# Reshaping a minibinder against ribosomal protein uL23

The surface in front of us is a largely helical patch, with exposed methionines in the middle and acidic side chains around the edge. It belongs to our target, the large ribosomal subunit protein uL23 from Methanosarcinales, and a 64-residue minibinder covers it with two helices.

Here is the target: MNAIRYPFITEKAMMLMDENKLQFVVDTRANKTQVENDVVKMYGFTVKSVCTMTTMKGLKKALVTFNETDAAHEIATRIGLV

And here is the starting binder: SDRLDRLLMKMIRRIRRRARRKIERLIRSGGATIEDLEEVGRRARMKIGTTIRVYLILLAQENQ

Here is the predicted structure of the unmutated complex.
């Protein structure tokens, strides 16, 4: 089962990519380890950290920080950020 | 929105500044190839393009 549902796009996304970070909406049952493993599997970049949080609307989000330079921008380009 | 526009321009300026600094470092190193310099430009353009796409998505959301 893939923990990653879709990218979470907000105004902060531009600043976060500059910090080599992306946000995703993830399965509410997913823990940080599952998120990290699935992100690595899907995109081939290593993960420095994962922070998870639940919004007031009940969505679970993950803030993922990458090790490789420019990984966040490259991933965003690949997925088209629709 | 004026706020979103300003953020876009800020991010683009930062990408260009970092690319310029990277090129300058490569030239000072004495070992940079033309391919090395072209790669810096290509990555900068990729980052700008991605940033513009995020901006357009956010702009469309504001108009709903």
């Amino acid at each position: 089962m893939n923990a990653i549902r879709y990218p979470f796009i907000t105004e902060k996304a531009m600043m976060l990519m500059d910090e080599n970070k992306l946000q995703f909406v993830v399965d509410t049952r997913a823990n940080k380890t599952q998120v990290e493993n699935d992100v690595v599997k899907m995109y081939g970049f290593t993960v420095k950290s994962v922070c998870t949080m639940t919004t007031m609307k009940g969505l679970k989000k993950a803030l993922v920080t990458f090790n490789e330079t420019d990984a966040a921008h490259e991933i965003a380009t690949r997925i088209g950020l629709v | 929105s004026d706020r979103l526009d300003r953020l876009l321009m800020k991010m683009i300026r930062r990408i260009r500044r970092r690319a310029r600094r990277k090129i300058e470092r490569l030239i000072r190193s004495g070992g940079a190839t033309i391919e090395d310099l072209e790669e810096v430009g290509r990555r900068a353009r990729m980052k700008i393009g991605t940033t513009i796409r995020v901006y357009l998505i956010l702009l469309a959301q504001e108009n709903q």

At the outset, the binder's first helix lies over target Met14 and Met15, with arginines reaching to target Glu11 and Asp18. Its second helix runs from target Asp70, past His73 and Met17, to the loop at Ile9 and Thr10.

None of these binders has been made or tested; all structures and binding effects are computed. Each mutant is built on the best design so far, the incumbent, and compared with it.

## 1. R53A+L58R

We begin with R53A+L58R, in the second helix. Binder Arg53 only grazes target Thr77, while binder Leu58 rests on target Ile9, Thr10 and Glu11. With the incumbent as the baseline, the pair sharply lowers predicted affinity.

The mutant has no reliable placement on the target. A long, charged side chain may fit poorly where the leucine sat, but we cannot separate that from the loss of Arg53. We keep the starting design.

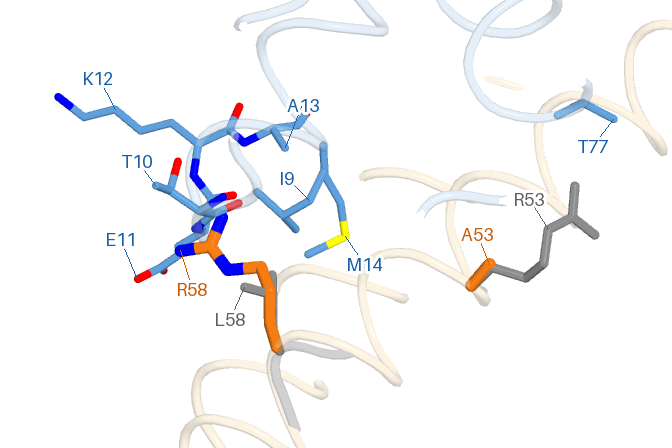
R53A+L58R, overlaid on the earlier design's pose near target Ile9, Thr10, Glu11 and Thr77, with old side chains in gray, new ones in orange and target residues in blue. The close-ups each come from a single predicted structure, whose polar contacts are dashed; the text goes by what most predictions agree on, which may be fewer bonds.

## 2. L8I

Next comes L8I, in the first helix, where binder Leu8 just brushes target Met14. This mutant's affinity is estimated to be lower than the incumbent's, so we set it aside.

Its pose is uncertain, and so faint a contact hardly explains that. Perhaps isoleucine, which branches next to the backbone, sits less comfortably in this helix.

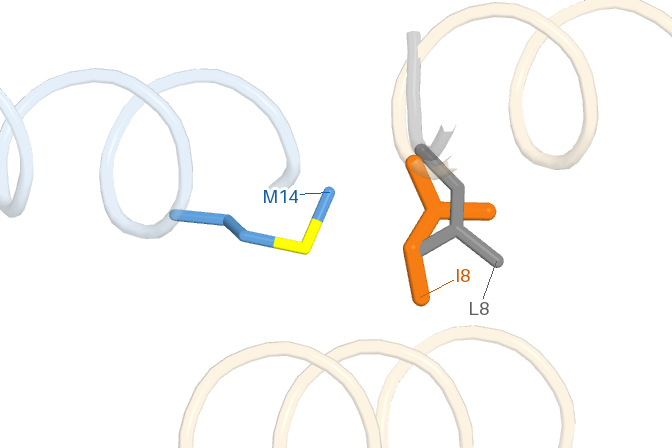
L8I beside target Met14.

## 3. R43F

R43F changes an arginine with several jobs. Binder Arg43 hydrogen-bonds to the backbone of target Thr69, lies against target Asp70, and forms salt bridges with target Asp70 and Glu74. The likely effect is that binding gets weaker.

No dependable pose emerges. Phenylalanine offers neither charge nor a hydrogen-bond donor, which presumably makes it a poor partner for this acidic corner. Arg43 stays.

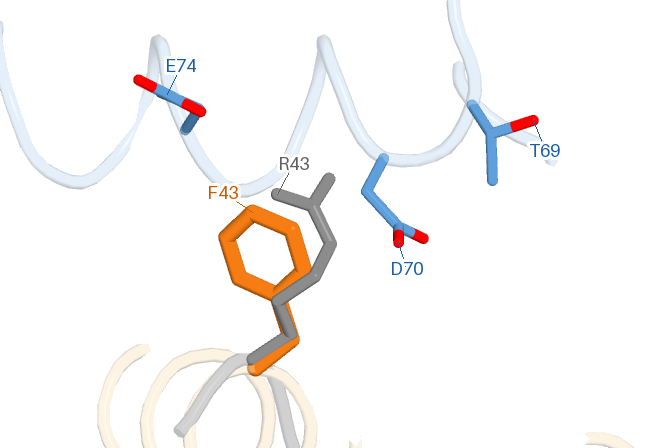
R43F with target Thr69, Asp70 and Glu74.

## 4. R3I

Near the binder's amino terminus, R3I replaces an arginine that forms a salt bridge with target Glu11. Against the incumbent, it lowers predicted affinity, and we drop it.

Here too, the binder's position is unresolved. Isoleucine has neither the reach nor the polar tip of arginine, and either could matter.

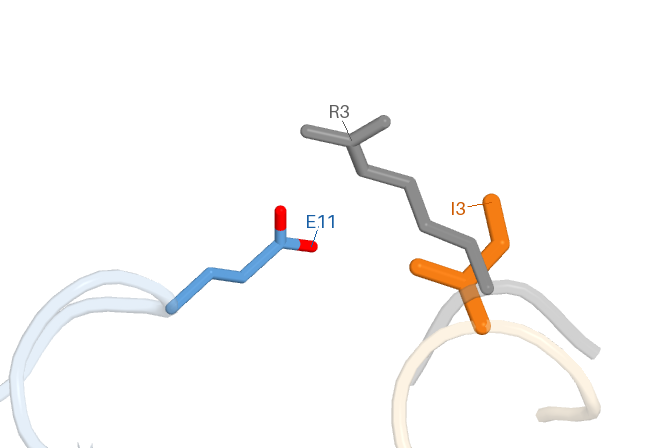
R3I near target Glu11.

## 5. T51Y

Now look at the middle of the interface, where binder Thr51 touches target Met14, and consider T51Y. The mutant's affinity is estimated to be higher than the incumbent's.

The tyrosine lies against target Met14, Met17 and His73, and hydrogen-bonds to His73 and to the backbone of Met14 and Asp18. Elsewhere, binder Leu4 meets target Glu11, while binder Thr50 leaves target Ala76. My inference is that the longer side chain fills space over the methionines that threonine leaves open. We carry T51Y forward.

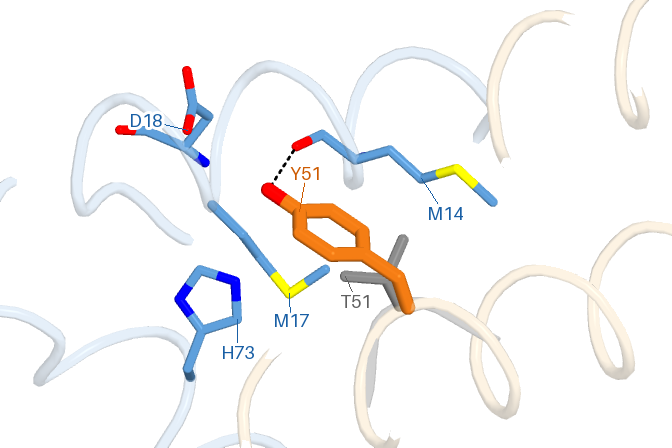
T51Y among target Met14, Met17, Asp18 and His73.

## 6. V54Q

One helical turn along, V54Q alters a binder valine that sits on target Met14 and Met17. The likely effect is that binding gets much weaker.

Glutamine still touches both methionines, but other contacts fall away: binder Met11 with target Asp18, binder Thr50 with target Met17, and binder Ile57 with target Leu81. A longer, polar side chain probably disturbs the fit on this greasy patch. We retain the valine.

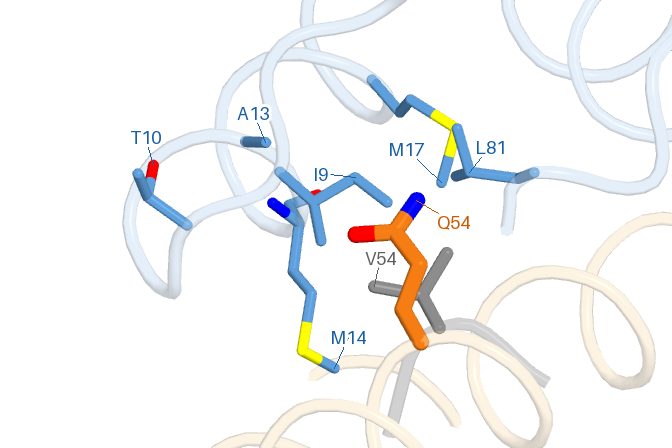
V54Q with target Met14, Met17 and Leu81.

## 7. R3M

R3M returns us to binder Arg3 and its salt bridge with target Glu11. With the incumbent as the baseline, the mutation lowers predicted affinity.

Methionine finds no lasting contact. Binder Leu4 also loses target Glu11, and binder Ile57 loses target Leu81. Length alone, it seems, cannot stand in for arginine, which remains in place.

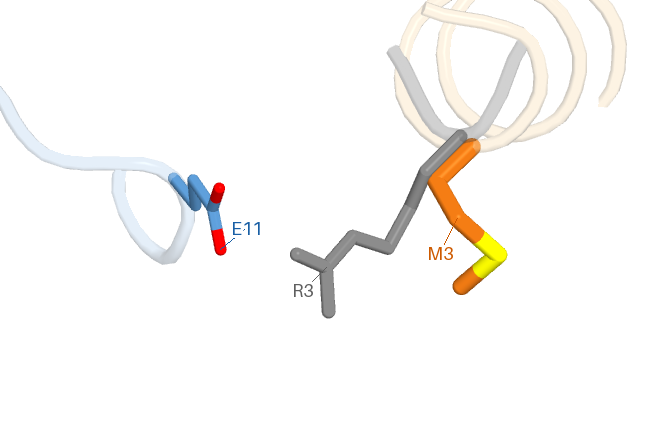
R3M near target Glu11.

## 8. L7Q+Y51I

L7Q+Y51I changes both helices. Binder Leu7 covers target Met14 and Met15, and binder Tyr51 spans target Met14, Met17 and His73, with hydrogen bonds to His73 and the target backbone. This mutant's affinity is estimated to be far below the incumbent's, and we discard it.

Gln7 touches target Glu11 and both of the leucine's methionines. Ile51 keeps the tyrosine's packing partners but none of its hydrogen bonds. Binder Leu58 gains target Met14, and binder Met11 loses target Asp18. The cost could come from an amide on a nonpolar surface, a shorter, branched residue at 51, or both.

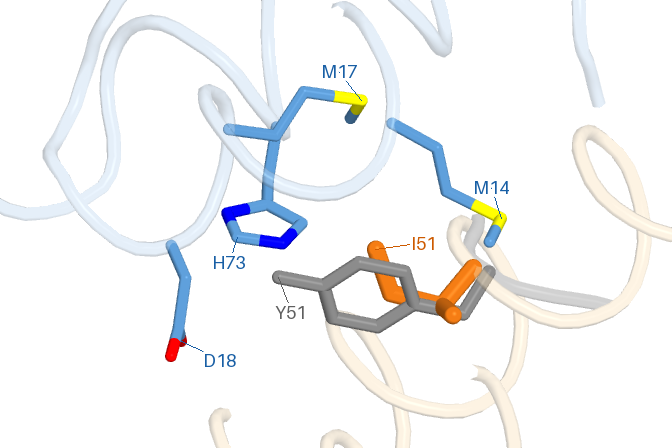
The Y51I mutation of this pair, with target Met14, Met17, Asp18 and His73.

## 9. R53K+L58V

Now take R53K+L58V. In the incumbent, binder Arg53 touches the target's last residue, Val82, and binder Leu58 rests on target Ile9, Thr10 and Glu11. The likely effect is that binding gets stronger.

Lys53 lies against target Gly80, and Val58 keeps target Thr10 and Glu11, while binder Ile57 picks up Ile9. Binder Leu8 gains target Met14, and binder Thr50 trades target Met17 for Ala76. Binder Arg43 loses its hydrogen bond to target Thr69, and binder Met46 leaves target Glu74.

Slightly smaller side chains may let the helix settle differently, though neither mutation can claim the credit alone. Both join the incumbent.

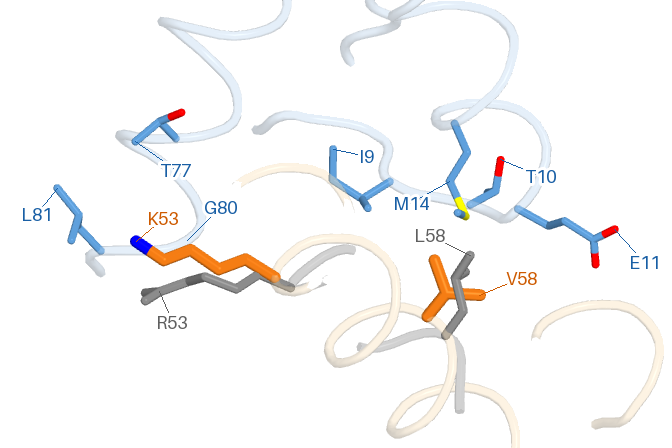
R53K+L58V with target Ile9, Thr10, Glu11 and Gly80.

## 10. Q61F

Toward the end of the second helix, Q61F replaces a glutamine that hydrogen-bonds to the backbone of target Ile9. Relative to the incumbent, it greatly lowers predicted affinity.

The phenylalanine makes no consistent contact, although binder Arg43 regains a salt bridge with target Glu74. An exposed loop backbone offers polar groups that an amide can pair with and a phenyl ring cannot, so the glutamine plausibly pins down this end. We keep it.

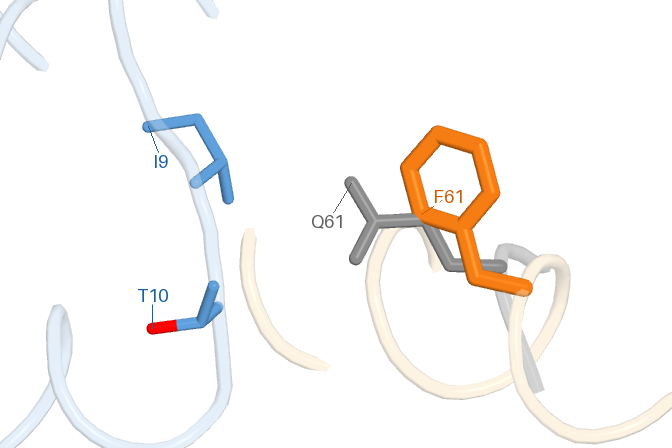
Q61F beside target Ile9 and Thr10.

## 11. R3K

R3K swaps one positive side chain for another at the binder's salt bridge with target Glu11. The mutant's affinity is estimated to be much lower than the incumbent's, so we keep Arg3.

Yet lysine still makes the salt bridge, and the contacts leave the result unexplained. With isoleucine, methionine and lysine all falling short, I suspect that something particular to arginine matters, perhaps its broad, flat guanidinium group.

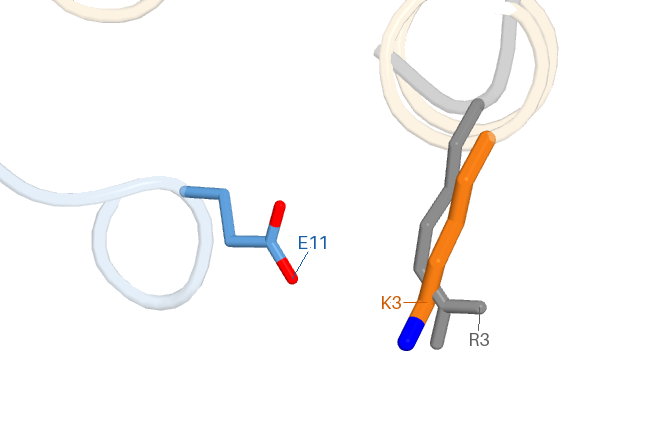
R3K with target Glu11.

## 12. Y51M

Y51M brings us back to the centre. Binder Tyr51 currently covers target Met14, Met17 and His73 and hydrogen-bonds to the backbone of target Met14 and Asp18. The likely effect is that binding gets neither stronger nor weaker.

Methionine keeps the two target methionines but gives up His73 and the hydrogen bonds. Meanwhile, binder Arg43 and Met46 engage target Glu74, and binder Val54 gains target Met14. So the tyrosine's hydrogen bonds appear dispensable, and reaching across the methionines may count for more. With no clear gain, Tyr51 stays.

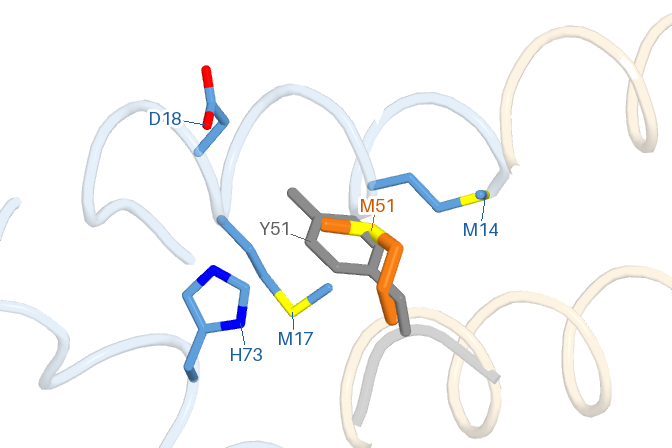
Y51M among target Met14, Met17, Asp18 and His73.

## 13. T50S

Next door, T50S removes a single methyl group. Binder Thr50 contacts target His73, Ala76 and Thr77 and hydrogen-bonds to Thr77. With the incumbent as the baseline, the mutation raises predicted affinity.

Serine touches only target His73 and directs its hydrogen bond there. Binder Arg43 recovers the backbone of target Thr69, and binder Met46 gains target Glu74 and Thr77. Trimming the side chain may let its neighbours seat better against this target helix. We adopt T50S.

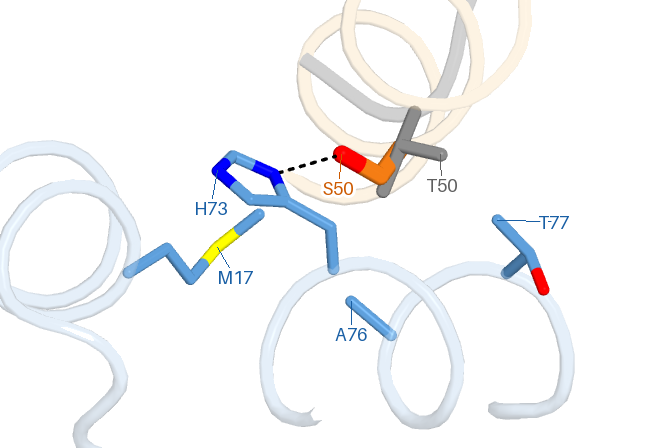
T50S with target His73, Ala76 and Thr77.

## 14. L7R

Back on the first helix, L7R changes a binder leucine that now touches target Glu11, Met14 and Met15. This mutant's affinity is estimated to be far lower than the incumbent's.

Arginine holds on to Met14 alone and forms no salt bridge with Glu11. Binder Met11 loses target Met15, and binder Tyr51 loses its hydrogen bond to target Asp18. Together with the pair containing L7Q, this suggests that the position needs a nonpolar side chain. We keep the leucine.

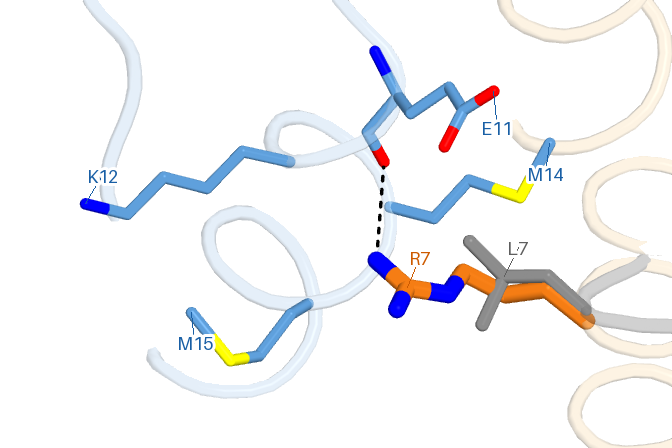
L7R with target Glu11, Met14 and Met15.

## 15. R18H+Y55F

In R18H+Y55F, we alter binder Arg18, which forms a salt bridge with target Asp18, and binder Tyr55, which leans on target Met14. The likely effect is that binding gets much weaker, and we take neither mutation.

Phe55 still touches target Met14, but His18 has no stable partner. Binder Met11 and Tyr51 lose their respective contact and hydrogen bond with target Asp18, and binder Leu7 leaves target Glu11. Histidine is shorter than arginine and mostly uncharged, so the broken salt bridge is the natural suspect, although the missing tyrosine hydroxyl could contribute.

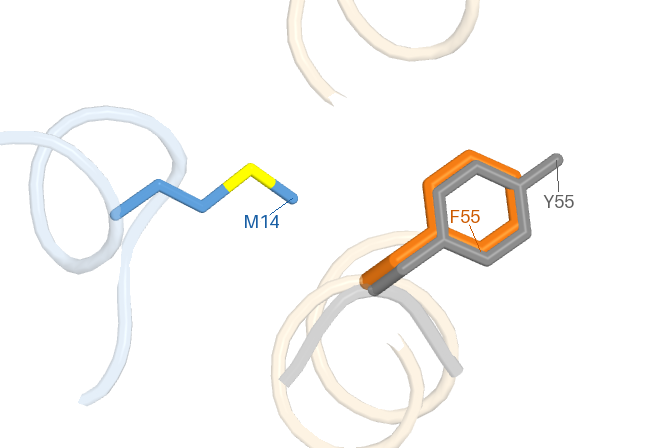
The Y55F mutation of this pair, beside target Met14.

## 16. L8Y

L8Y puts an aromatic ring where binder Leu8 makes only glancing contact with target Met14. Against the incumbent, it keeps predicted affinity about at baseline.

The tyrosine does rest on Met14, but binder Leu4 loses target Glu11, and binder Tyr51 loses its hydrogen bond to target Asp18. These changes may cancel. Bulk seems tolerated here, which fits the idea that branching is isoleucine's problem. The incumbent stands.

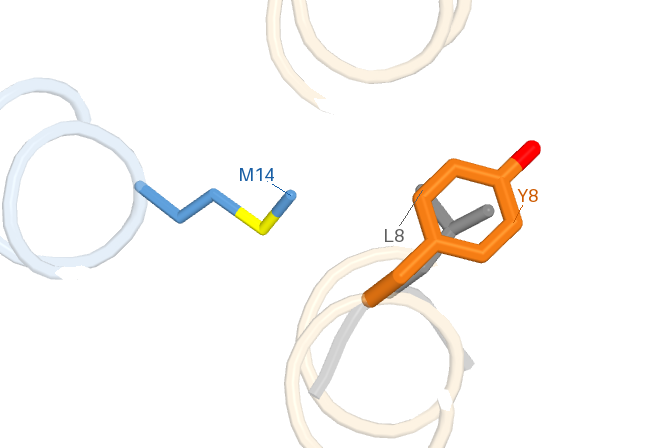
L8Y beside target Met14.

## The resulting design

Our best design is the mutant from step 13, carrying T50S+T51Y+R53K+L58V: SDRLDRLLMKMIRRIRRRARRKIERLIRSGGATIEDLEEVGRRARMKIGSYIKVYLIVLAQENQ

Its predicted binding is far stronger than that of the starting design, and its interface is modelled with confidence. All four mutations lie in the second helix. In this model, binder Lys53 hydrogen-bonds to the backbone of target Thr77 and Ile79.

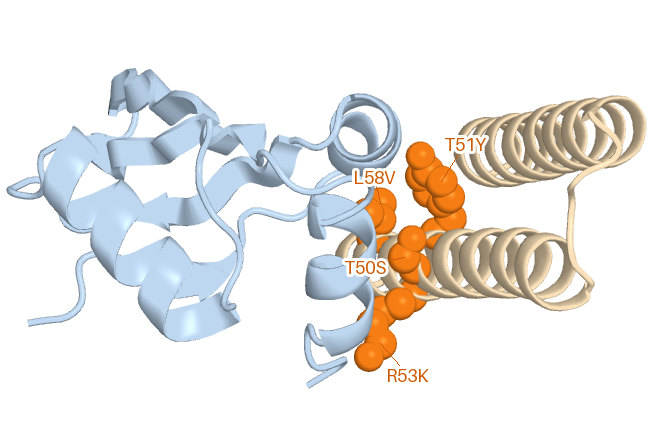
The whole final complex, with the target in pale blue, the binder in pale orange and the side chains that differ from the start as orange spheres.

## What this target wants

Over target Met14, Met15 and Met17, the predictions favor nonpolar cover from binder Leu7 and Val54, along with a long side chain at binder position 51, where tyrosine and methionine do about equally well. Beside target His73, they prefer a small serine at binder position 50. They also favor binder Lys53 and Val58, though only as a tested pair.

Around the rim, they favor binder Arg3 against target Glu11, binder Arg43 against target Asp70, and binder Gln61 against the backbone of target Ile9. Binder Arg18 probably belongs with these, facing target Asp18. Binder Arg14 and Lys47 make further salt bridges, but no mutant probes them.

What the predictions disfavor is polar or charged substitutions at binder positions 7 and 54, isoleucine at 8, and greasy replacements for the rim's polar anchors. And do not assume that keeping a charge is enough: at binder position 3, even lysine is predicted to be a poor substitute for arginine.